Mutating a Minibinder Against a Histidine Kinase Domain Protein

Our target is a histidine kinase dimerization/phospho-acceptor domain-containing protein from Alteromonas macleodii, or possibly one domain of it: MASTGQLAAGIAYEINNPIGFVSANLNTLEQYATHLIAICDGVQGQLEHFTDELTEQVDALFEFNHYDLLKDDITELIAESTDGLTRVKDIVENLKNFSLETTEGVQIVDICAVCHQLITLISAQYSLQHSPRPVKIMTRIKRTKRKILKRPRKQIAQYRVSRC

We start from this two-helix minibinder of 79 residues: NDKKEEKIKLFQIVLDMLEKILDLDDEVLDLMEELEELEEEGEDEEEIEEVKEKIKKIKKEMQKILSQAVSILQKAISL

Let's walk across the site. The binder's first helix lies along hydrophobic target residues, including Ile119, Ile122 and Ile137, and forms salt bridges with the target's Arg133, Arg140 and Arg151. Its second helix meets the target's Leu95, Phe98 and Leu121.

Every structure and effect on binding here comes from computation, not experiment. Each round mutates the best binder so far, the incumbent, and is compared with it.

Round one brings K4Y, E33K and L66I, and the model suggests they leave affinity about where it was. On helix one, Tyr4 finds target Gln129, while Lys33 gives up the salt bridge to target Arg151. On helix two, Ile66 loses target Leu95. The whole binder shifts, so gains and losses may be cancelling. We keep the starting design.

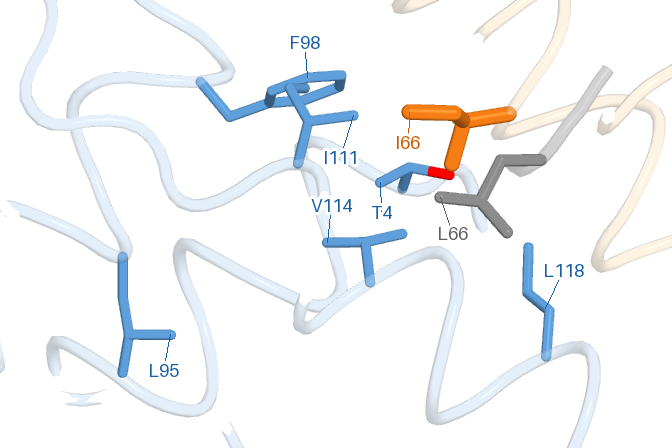
L66I beside target Leu95, Phe98 and Val114, with the old side chain gray, the new one orange and target residues blue. Only one of the repeated predictions is pictured each time, with dashes for its possible hydrogen bonds; the text goes by what most predictions agree on, which may be fewer bonds.

Round two is L22E, and the modelled complex is likely looser than the incumbent's. Leu22, midway along helix one, rests against target Arg140 and Ile141. The variant cannot be placed reliably, but burying a carboxylate probably costs more than the nearby arginine repays.

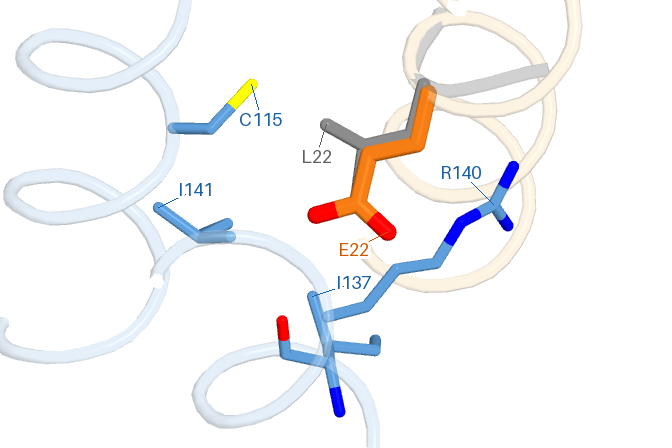
L22E, drawn in the incumbent's pose, near target Arg140 and Ile141.

Should round three's E19Q, E36L and E39D be made, recognition is predicted to deteriorate. On helix one, Glu19 and Glu36 pair with target Arg133 and Arg151 respectively, while Glu39 only grazes the target. The new arrangement is uncertain, though removing those paired charges is a plausible cause.

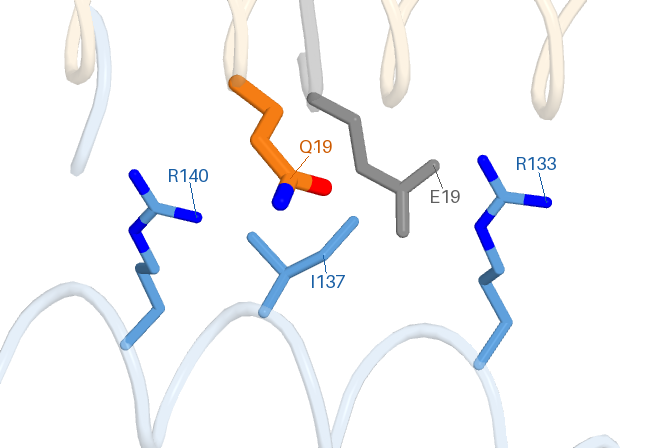
E19Q with target Arg133, Ile137 and Arg140.

With L15W in round four, the binder is expected to bind less avidly. Its Leu15, on helix one, nestles among target Ile122, Arg133, Pro134 and Ile137. Tryptophan may be too large there, although we have no dependable structure to check.

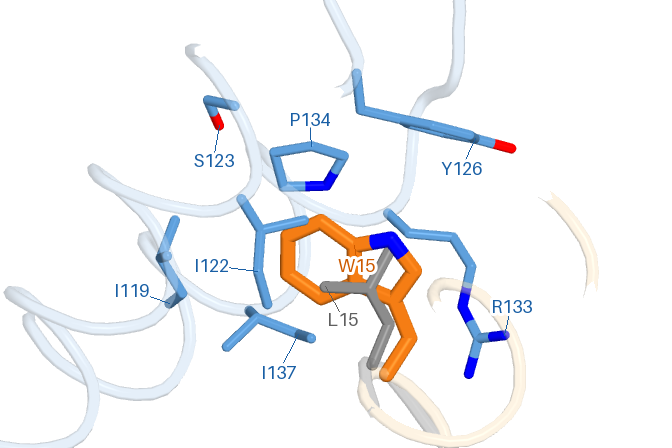
L15W among target Ile122, Arg133, Pro134 and Ile137.

Round five tries F11Y, and the predicted consequence is preserved binding. Either ring on helix one lies against target Ile122, Gln125 and Tyr126, so the hydroxyl seems to add little. Phe11 stays.

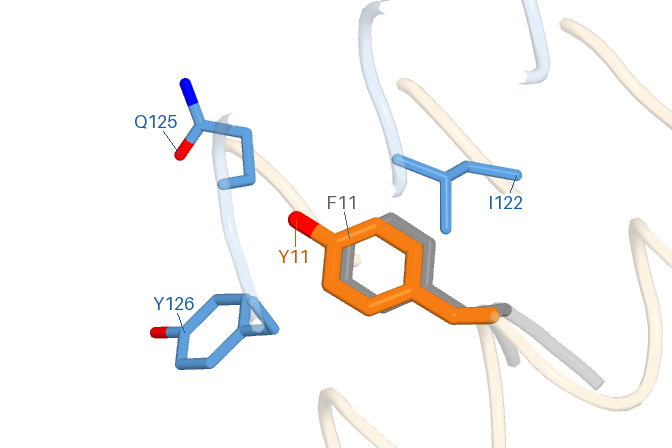
F11Y against target Ile122, Gln125 and Tyr126.

Round six pairs Q63Y with L73T on helix two, and the model suggests higher affinity. Position 63 trades target Phe98 for Val109 and Ile111, while position 73 trades target Leu121 and Ile122 for Leu118. A broad aromatic ring may cover hydrophobic surface better than glutamine, but we cannot divide the credit. Both mutations enter the incumbent.

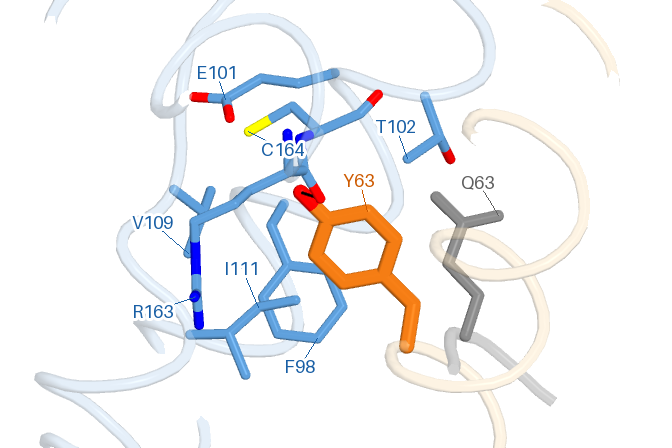
Q63Y near target Phe98, Val109 and Ile111.

In round seven the binder bears I21Y, E36F and E39P, and its computed complex is likely looser. In the incumbent, Ile21 touches target Cys115, Glu36 pairs with target Arg151, and Glu39 has no lasting partner. The variant's placement is unclear. Crowding, a lost charge or proline's disruption of helix one could each contribute.

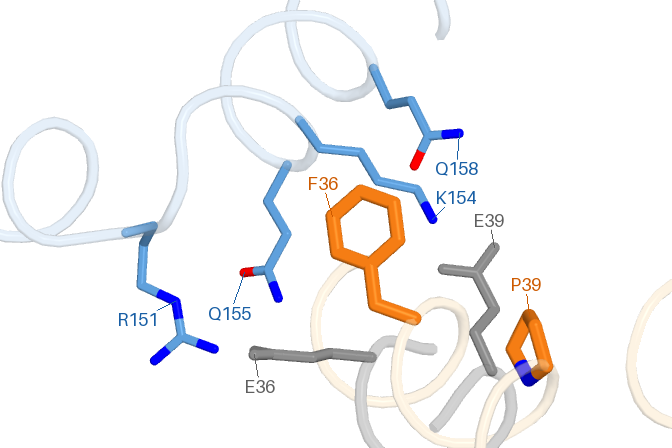
E36F and E39P near target Arg151, Lys154 and Gln155.

Should we make L18I, as round eight does, recognition is expected to continue essentially unaltered. This helix-one position keeps target Cys115 and Ile119 and loses Leu118, apparently at little cost. The incumbent stands.

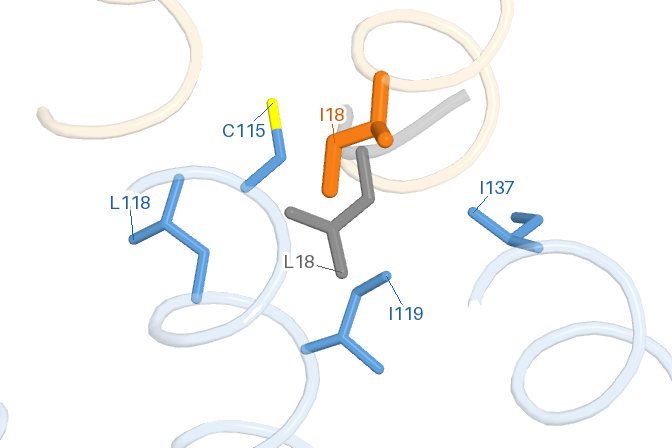
L18I among target Cys115, Leu118 and Ile119.

With round nine's D25R, L35V and L66Q, the binder is predicted to bind far less avidly. Its Asp25 hydrogen-bonds to target Tyr159, its Leu35 makes no steady contact, and its Leu66 sits against target Phe98 and Val114. No trustworthy pose emerges for the variant. We can suspect a polar amide on a hydrophobic patch, or an arginine facing a basic surface.

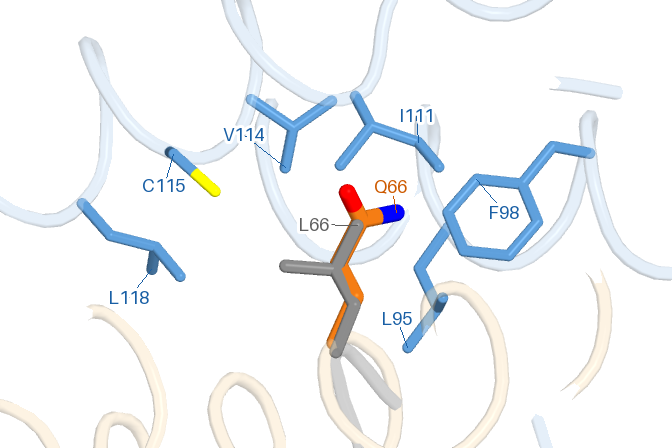
L66Q, drawn in the incumbent's pose, near target Phe98 and Val114.

Round ten combines L18T, D25A and Q74I, and the predicted consequence is greatly strengthened binding. Thr18 keeps target Cys115 and Ile119 and exchanges Leu118 for Ile137. Ala25 drops the hydrogen bond to target Tyr159 and just brushes Ile108 and Thr144. On helix two, where Gln74 has no stable partner, Ile74 reaches target Ile15 and Val88.

The pose also shifts, and binder Tyr63 hydrogen-bonds to the backbone of target Leu95. New hydrophobic packing and a smaller residue at 25 may let the helices settle better, though no mutation is tested alone. All three are carried forward.

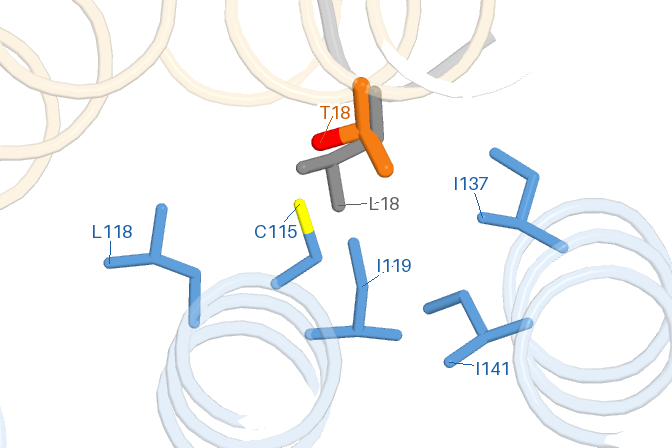
L18T among target Cys115, Ile119 and Ile137.

Round eleven tries L15M, L66A and S67T, which the model suggests leave affinity much as it was. Met15 spreads onto target Ile122, Tyr126 and Pro134, and Thr67 settles against target Ile11 and Leu95. But Ala66 loses target Leu95 and Val114, and binder Tyr63 loses its hydrogen bond. These effects may offset each other, and we adopt none of the mutations.

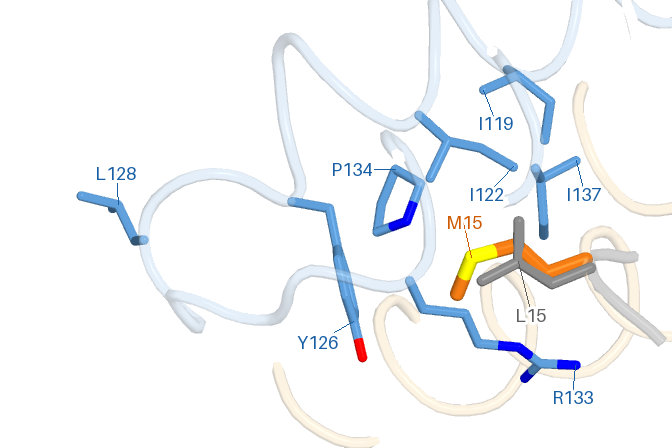
L15M among target Ile122, Tyr126, Pro134 and Ile137.

Round twelve is K59I alone, and the modelled complex is likely tighter. Lys59, on helix two, hydrogen-bonds to the backbone of target Glu104. Isoleucine instead packs against target Glu104, Gln107 and Ile108, and binder Ile55 and Lys60 also gain contacts. Compact nonpolar packing seems worth more here than a flexible lysine's hydrogen bond. Ile59 joins the incumbent.

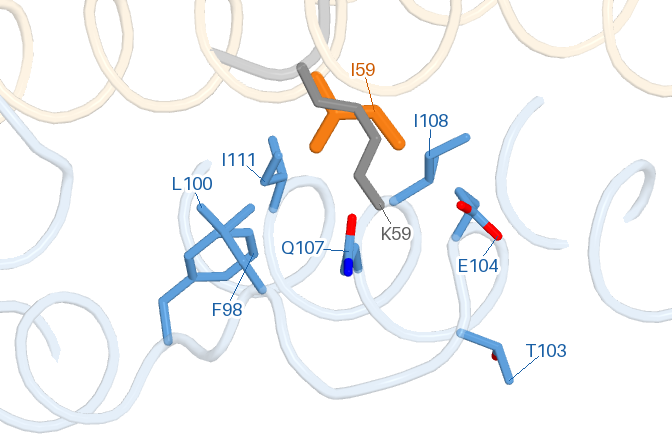
K59I beside target Glu104, Gln107 and Ile108.

Should F11Y be made on this newer background, in round thirteen, predicted recognition stays about the same. The ring keeps target Ile122 and Tyr126 and swaps Leu128 for Gln125, seemingly an even trade. We retain Phe11.

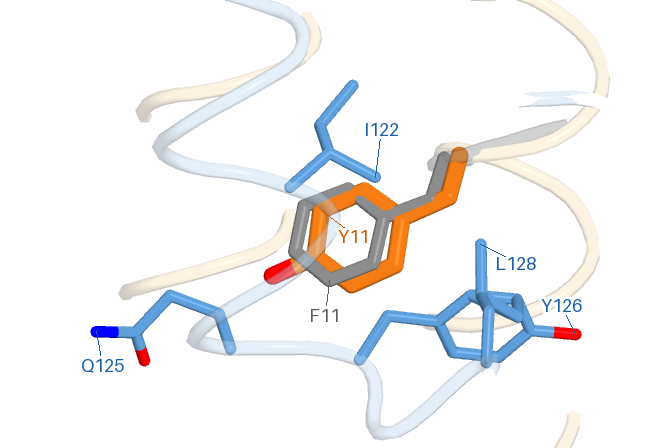
F11Y with target Ile122, Gln125, Tyr126 and Leu128.

With L15F, T18I and I77L in round fourteen, the binder is expected to bind much as before. Phe15 adds target Ile119, Ile122, Leu128 and Pro134, Ile18 adds target Leu118, and Leu77 adds target Gln125. The contacts don't explain why this extra packing brings no gain. The incumbent remains.

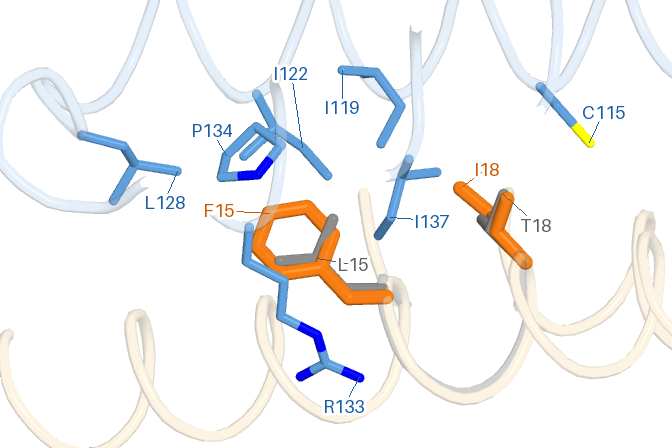
L15F and T18I among target Cys115, Ile119, Ile122 and Ile137.

Round fifteen pairs I8K with F11Y, and the computed consequence is preserved binding. Binder Ile8 only skims target Leu128, so lysine probably has little to lose by making no contact. Tyr11 hydrogen-bonds to target Gln125 but leaves Tyr126 and Leu128. Neither mutation is kept.

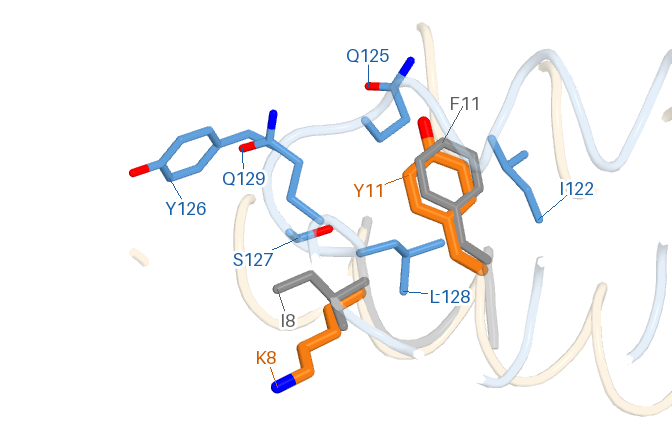
F11Y and I8K near target Ile122, Gln125 and Leu128.

Our best design is therefore the one from round twelve, carrying L18T, D25A, K59I, Q63Y, L73T and Q74I. Its interface is confidently modelled, and it is predicted to bind far better than the start: NDKKEEKIKLFQIVLDMTEKILDLADEVLDLMEELEELEEEGEDEEEIEEVKEKIKKIIKEMYKILSQAVSITIKAISL

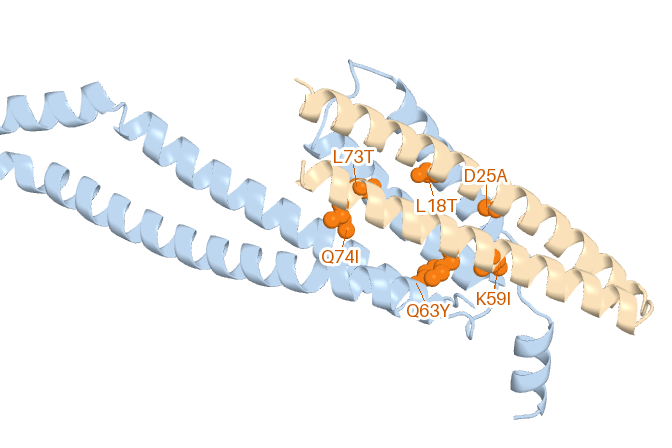
The whole final complex, with the target pale blue, the binder pale orange and side chains that differ from the start as orange spheres.

So what does this target want? On binder helix one, the predictions favor leucine at 22, with phenylalanine or tyrosine at 11 and a hydrophobic residue smaller than tryptophan at 15. Beside that strip, acidic residues at 16, 19, 23, 26 and 36 meet the target's arginines.

On helix two, they favor isoleucine at 59, the only gain traced to a single mutation, alongside nonpolar packing from positions 66 and 70. Tyr63 and Thr73 are favored as a pair, and Ile74 as a set with the small Thr18 and Ala25.

They argue against glutamate at 22 and tryptophan at 15. Less directly, because those mutations come in groups, they caution against removing the paired acids, putting tyrosine at 21, arginine at 25 or glutamine at 66, and placing proline in helix one. And extra contacts alone do not guarantee stronger predicted binding.